Fitting a two-helix minibinder to an ArsR family regulator

The binder covers a mostly helical surface on a DNA-binding transcriptional regulator of the ArsR family from Leptospira meyeri. Leucines and aromatic rings make much of this surface oily, with charged and polar side chains among them. All structures and binding effects here are computed, and none has been measured.

Target sequence: MVKRNYSIDVVLHALSDPTRRQVIERLGNGPRSVSDLALPFSMAMPSFMQHLDILESSQLIYTEKVGRVRICYLNQNPFSVMENWLQVQKSQWETRLNQLDSFLLKTRGKI

Starting binder, 67 residues: SSSSSSSSLARKIALALALEEFLEAVRALRRLARRGDGDDEDDRRRFRSYFSRARRSFDEIKRLLSS

Predicted starting complex, target first:
Amino acid sequence: MVKRNYSIDVVLHALSDPTRRQVIERLGNGPRSVSDLALPFSMAMPSFMQHLDILESSQLIYTEKVGRVRICYLNQNPFSVMENWLQVQKSQWETRLNQLDSFLLKTRGKI
Amino acid sequence: SSSSSSSSLARKIALALALEEFLEAVRALRRLARRGDGDDEDDRRRFRSYFSRARRSFDEIKRLLSS
Repeated sequence: MVKRNYSIDVVLHALSDPTRRQVIERLGNGPRSVSDLALPFSMAMPSFMQHLDILESSQLIYTEKVGRVRICYLNQNPFSVMENWLQVQKSQWETRLNQLDSFLLKTRGKI
Repeated sequence: SSSSSSSSLARKIALALALEEFLEAVRALRRLARRGDGDDEDDRRRFRSYFSRARRSFDEIKRLLSS
């Protein structure tokens, strides 16, 4: 039985949208201004800000005013927590997947 | 060690995406098992398809965790 971590569910929900995935990937290369992050997208600024609000409320990013510019930073902690959790889960999940694979081969009568 | 020298964020993001795909496939498998008997050929084909997706995404997770 697979147990899901509450914070992992929040991270995965935030990353279900293509716009938010691209923002996260760009912030993986370093901090960027809100204006910079918005440039590749053909949406109105209020719509783009809604995506940033979701990311910030999910704690995947944080922002800071540097002079007159608002800079977005990636919060690496949720991703590191997820990686650590996956390290613990992988052997148990592999065992269960292998058991199911063996079961399907036996019950189907065909490979 | 847990704090590997590479702290590559691109890898961690790819890991999150592979995990989402894996969990989506697992949820689909659970729904098919909950519906019942599995005598329907379409349900068996869907089950096999989602299991393949779960396996592939899990293999991706393993690959990312070991690099």

The binder's first helix lies against target residues from L12 to G28 and from L74 to L97. Its second helix follows the target from L86 to L104. Each variant is compared with the parent, the best design so far. Substitutions are always in the binder, and target residues are identified as such.

1. Problem: What do L17F and E20V do in the first helix? Solution: Predicted affinity rises, and this variant becomes the parent. L17 meets only target R21, whereas the larger F17 also reaches I24 and E25. Position 20 trades a glutamate against target L12 for a valine against target L15. Broader ring contact and the removal of a charge from oily surroundings could each help.

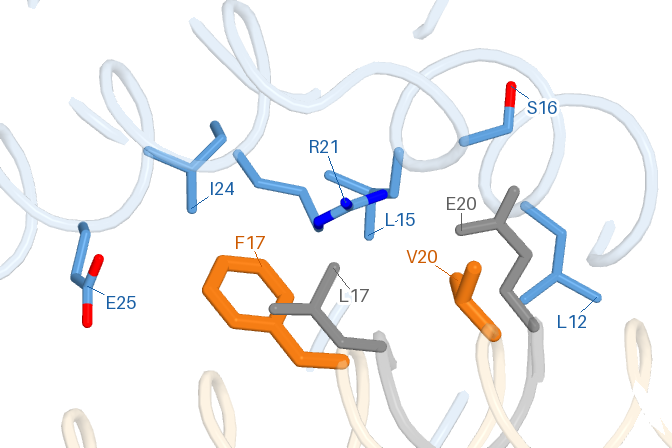
L17F and E20V near target L12, L15, R21, I24 and E25, with old side chains gray, new ones orange and target residues blue. Here and below, any dashes link polar atoms that lie close in one sampled model; only those that persist from model to model count as bonds in the text.

2. Problem: How does the parent respond to F22D with L65M? Solution: Computed binding goes down, so the parent stays. F22 rests on target W93 and L97, contacts the aspartate gives up. M65 keeps target L86 and Q87 and adds K90, while the whole binder shifts. Replacing a ring with a charge beside a hydrophobic patch is a plausible cause.

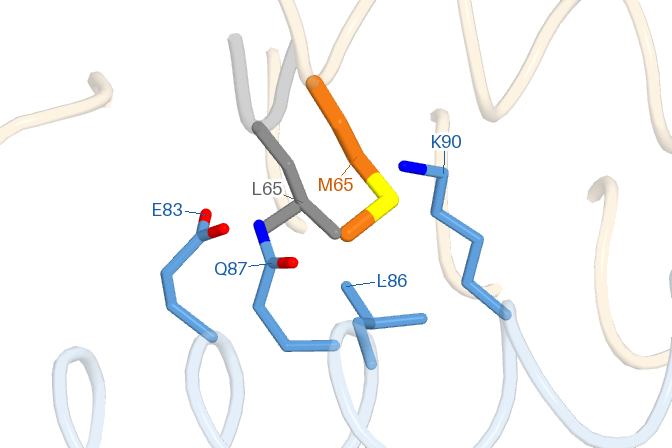
L65M with target E83, L86, Q87 and K90.

3. Problem: What follows from K12Y and F17L? Solution: Predicted affinity is essentially unchanged, and neither is kept. Y12 spreads across target Q76, F79, S80 and E83 but lacks the lysine's hydrogen bond to S80. L17 retains target R21 and E25 and lets go of I24. The effects may be small, or they may cancel.

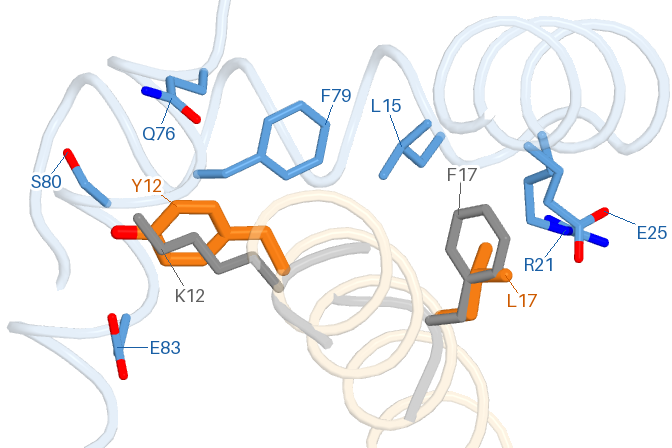
K12Y and F17L with target R21, E25, Q76, F79, S80 and E83.

4. Problem: What happens with I13E and R55W, one in each helix? Solution: Predicted binding is far weaker, and the variant is dropped. In the parent, I13 nestles against target I24 and F79. R55 lies along target L97, hydrogen-bonds to its backbone and to N98, and forms a salt bridge with D101. The variant cannot be placed reliably, so its contacts are unknown. Burying a charge at 13 or losing the polar network at 55 could be responsible.

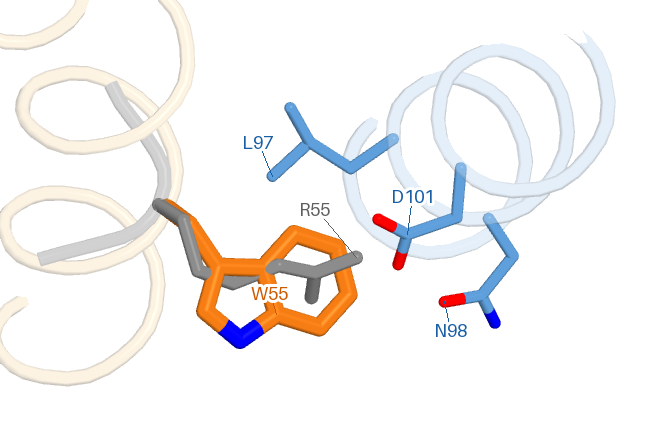
R55W overlaid on the parent's pose, with target L97, N98 and D101.

5. Problem: How does F17L fare alongside S49A? Solution: Computed binding holds level, and the parent remains. Neither serine nor alanine at 49 makes lasting contact with the target, and L17 again loses target I24. Leucine therefore seems about as good as phenylalanine here, which hints that E20V matters more in variant 1.

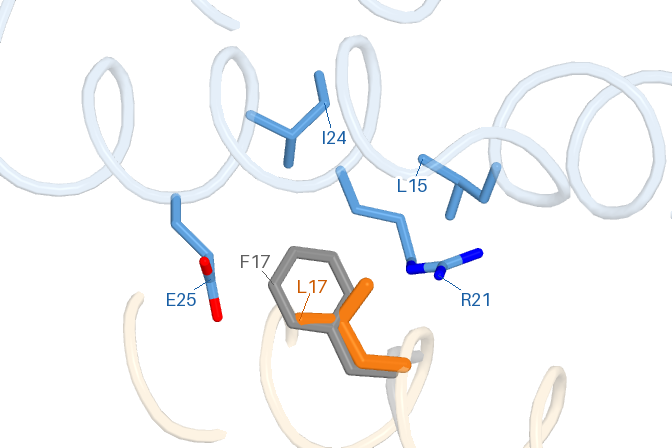
F17L with target L15, R21, I24 and E25.

6. Problem: What comes of pairing F17Y with R55S? Solution: Predicted affinity falls sharply, and both are discarded. Y17 gains a hydrogen bond to the backbone of target R21 but loses I24. The short S55 makes none of the arginine's contacts with target L97, N98 and D101. Either the added hydroxyl or the shortened side chain may be costly, and this pair cannot separate them.

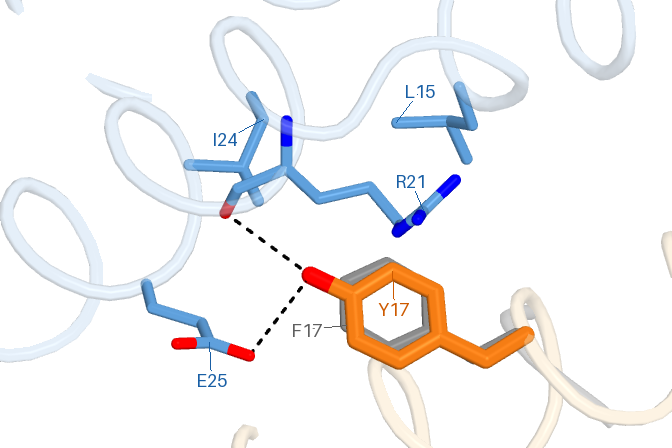
F17Y with target L15, R21, I24 and E25.

7. Problem: What is the effect of L15M and V20W? Solution: Predicted binding is about the same, leaving the parent in place. Methionine meets target E83 and L86 just as the binder's leucine does. W20 leaves target L15 for L12, S16 and R21. There appears to be room for a large ring, with no evident benefit.

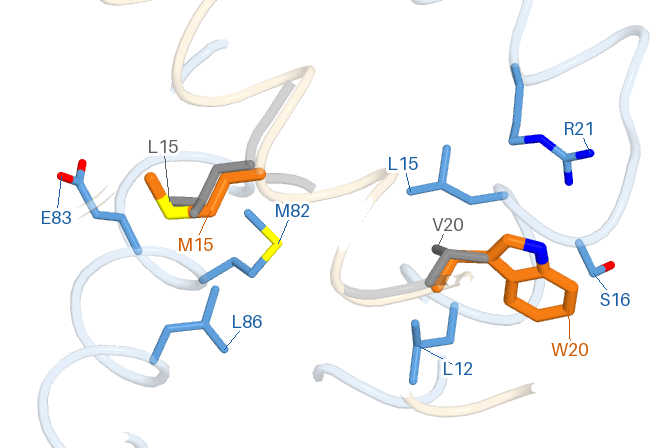
L15M and V20W with target L12, L15, S16, R21, E83 and L86.

8. Problem: How do R55V and K62N affect the second helix? Solution: Computed binding goes down steeply, and the variant is set aside. The parent's salt bridges from R55 to target D101 and from K62 to target E94 both vanish. V55 only grazes target L104, and N62 only brushes target L97. These short, neutral side chains probably leave the helix poorly matched to the target's acids.

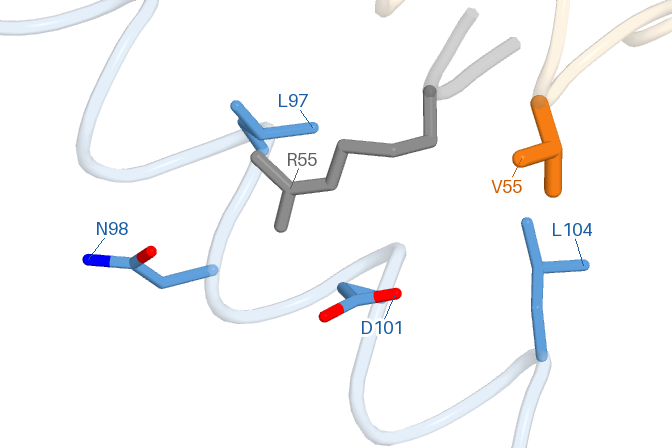
R55V with target L97, N98, D101 and L104.

9. Problem: Where do I13V and R55M lead? Solution: Predicted binding is weaker, so neither carries forward. V13 preserves the contacts with target I24 and F79. M55 still lies along target L97 but has no hydrogen bonds or salt bridge. Those missing polar links may contribute, as may the smaller side chain at 13.

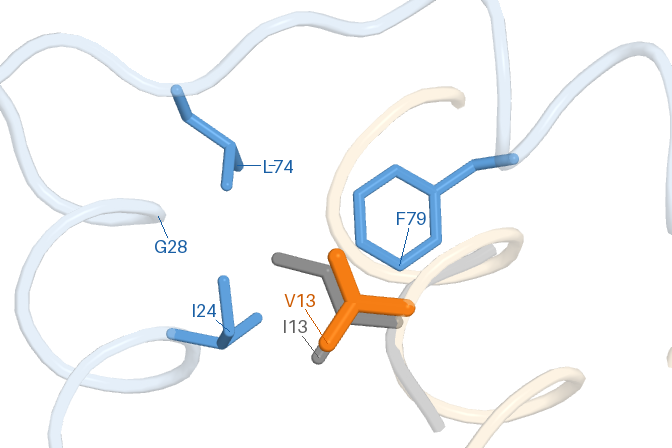
I13V with target I24, G28, L74 and F79.

10. Problem: What about the leucines introduced by A16L and R55L? Solution: Predicted affinity falls, and the parent stands. L16 adds target V11 and L15 to the alanine's contacts with F79 and M82, while binder L19 loses target L12. L55 keeps only the nonpolar contact with target L97. Crowding at 16 could add to any cost at 55.

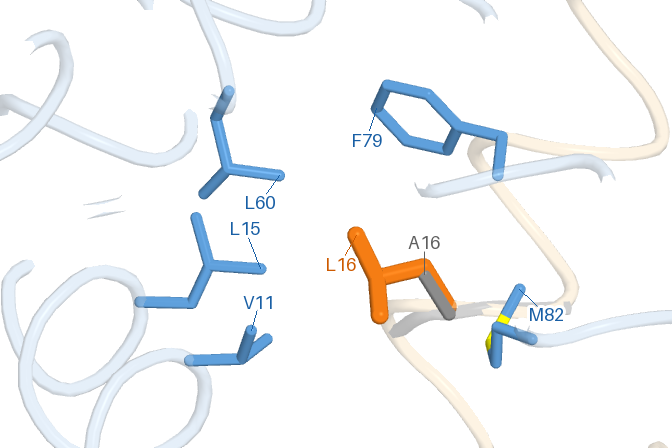
A16L with target V11, L15, L60, F79 and M82.

11. Problem: What results from F51L with L65Y? Solution: Computed binding goes down, and the pair is dropped. L51 keeps target L100, D101 and L104 but no longer reaches L97. Y65 adds contact with target E83 and K90 and hydrogen-bonds to the backbone of E83 and Q87. The new bonds apparently cannot offset a smaller side chain at 51 or an awkward fit at 65.

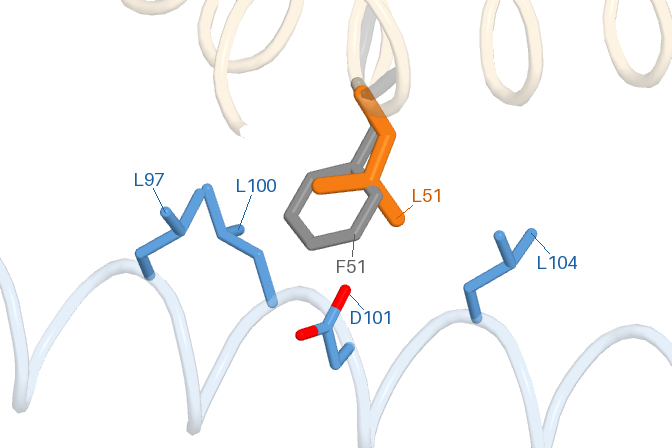
F51L with target L97, L100, D101 and L104.

12. Problem: How do V20W and L65Y behave together? Solution: Predicted binding is much weaker, and the parent is retained. W20 moves from target L15 to L12 and S16. Y65 keeps target L86 and bonds to the backbone of E83, but loses Q87. Binder L19, L23 and F51 also shed hydrophobic contacts. Since W20 is tolerated in variant 7, suspicion falls on Y65 or on the combined bulk.

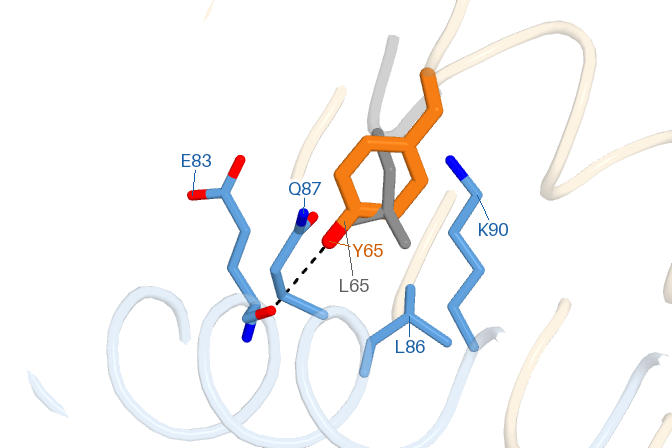
L65Y with target E83, L86, Q87 and K90.

13. Problem: What do the arginines of S8R and K12R bring? Solution: Predicted affinity hardly moves, and neither is adopted. Position 8 stays out of the interface. R12 remains against target F79 and exchanges the lysine's hydrogen bond to S80 for a salt bridge with E83, possibly an even trade.

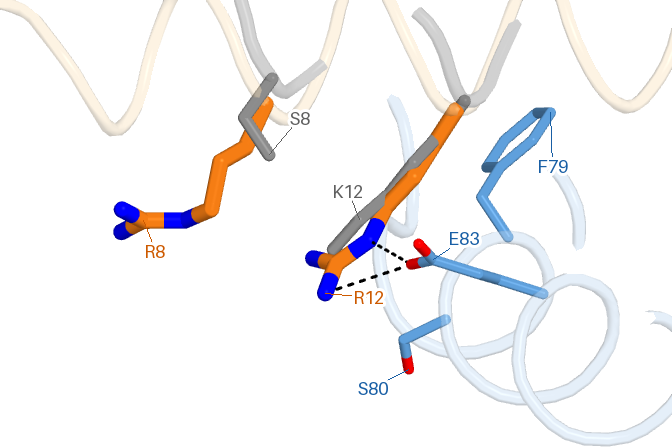
S8R and K12R with target F79, S80 and E83.

14. Problem: How does the design take F47A and F51Y? Solution: Computed binding stays about level, so the parent continues. F47 covers target L100 and L104, while alanine scarcely reaches L104. Y51 preserves the phenylalanine's contacts and adds a hydrogen bond to the backbone of target L97, though binder R55 loses its salt bridge. The ring at 47 may be dispensable, or Y51 may compensate.

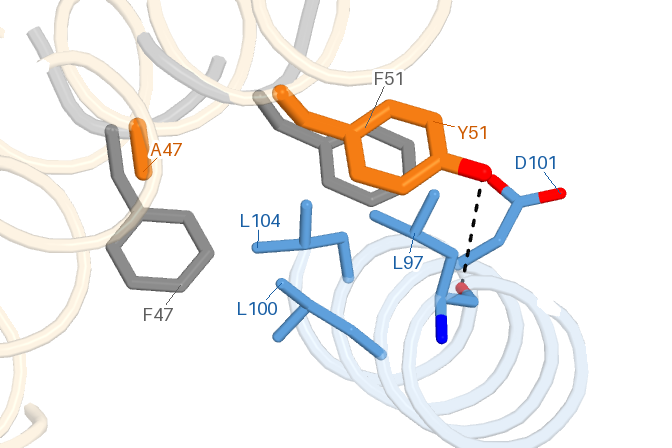
F47A and F51Y with target L97, L100, D101 and L104.

15. Problem: What happens when F22M accompanies R55S? Solution: Predicted binding is about unchanged, and the parent is kept. M22 holds target W93 but not L97, and S55 again loses all the arginine's contacts. The contacts do not explain why this is tolerated. R55 is evidently not always required, which points to F17Y, alone or in combination, in variant 6.

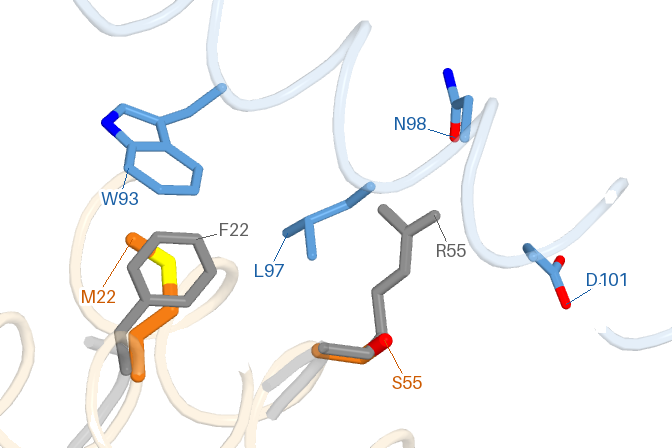
F22M and R55S with target W93, L97, N98 and D101.

16. Problem: What do L19A and R44E change? Solution: Predicted affinity rises, making this variant the new parent. L19 touches target L12, M82, W85, L86 and W93, whereas A19 retains only L86. R44 has no lasting contact, and E44 just reaches target R108. A smaller residue at 19 may let the helix settle, and the charge reversal may suit R108, but neither is tested alone.

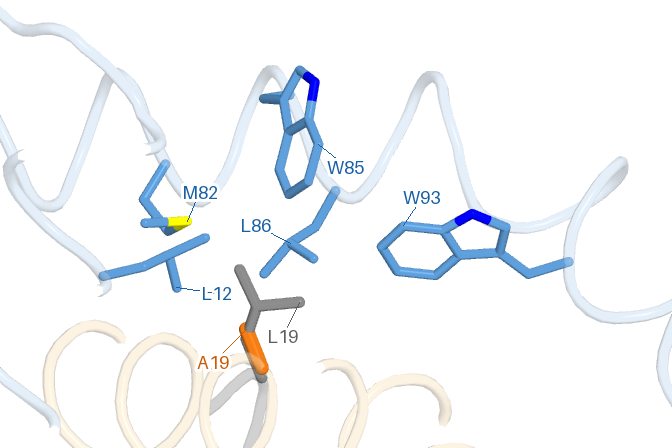
L19A with target L12, M82, W85, L86 and W93.

17. Problem: How do K12Q and F22V fare on this parent? Solution: Computed binding shows no clear change, and neither is kept. Q12 stays against target F79 and hydrogen-bonds to Q76 and E83 as well as the lysine's partner, S80. V22 keeps target W93 but loses L97. Position 12 seems not to need a charge, nor 22 a ring.

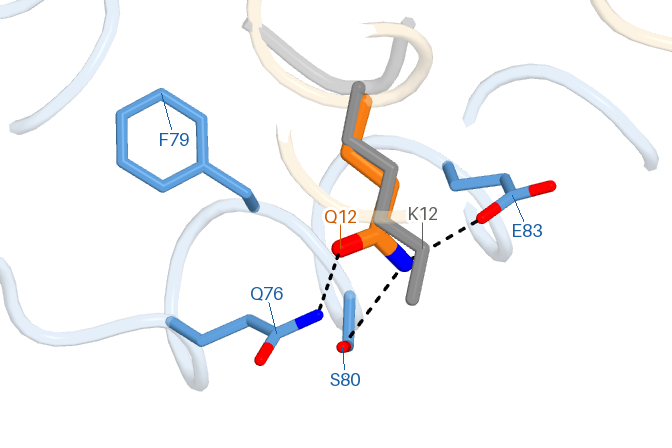
K12Q with target Q76, F79, S80 and E83.

The best design overall is variant 16, which carries L17F, L19A, E20V and R44E. Its modelled interface is confident, and its predicted binding is stronger than the starting binder's.

Final sequence: SSSSSSSSLARKIALAFAAVEFLEAVRALRRLARRGDGDDEDDERRFRSYFSRARRSFDEIKRLLSS

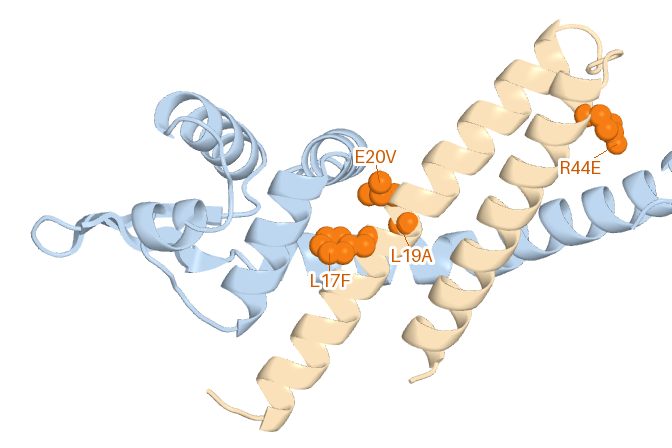
The final complex, with the target pale blue, the binder pale orange and side chains that differ from the start as orange spheres.

Because substitutions come in pairs, the lessons for single positions are inferences. On the first helix, the predictions favor hydrophobic side chains: isoleucine at 13 against target I24 and F79, phenylalanine or leucine at 17 by target R21, valine at 20 by target L12 and L15, and a nonpolar residue at 22 on target W93. Alanine suits 16 and, alongside E44, 19. Position 12 accepts varied side chains.

On the second helix, they favor an aromatic ring at 51 over target L97 and L100, and leucine at 65 by target L86. Binder F58, never varied, covers target W93 and L97. K62 and R55 complement target E94 and D101, and arginine is the safest choice at 55, although one variant does without it.

The predictions argue against acids at 13 and 22, tyrosine at 17 or 65, extra bulk at 16, and removing both positive charges at 55 and 62. Added contacts alone do not ensure stronger predicted binding.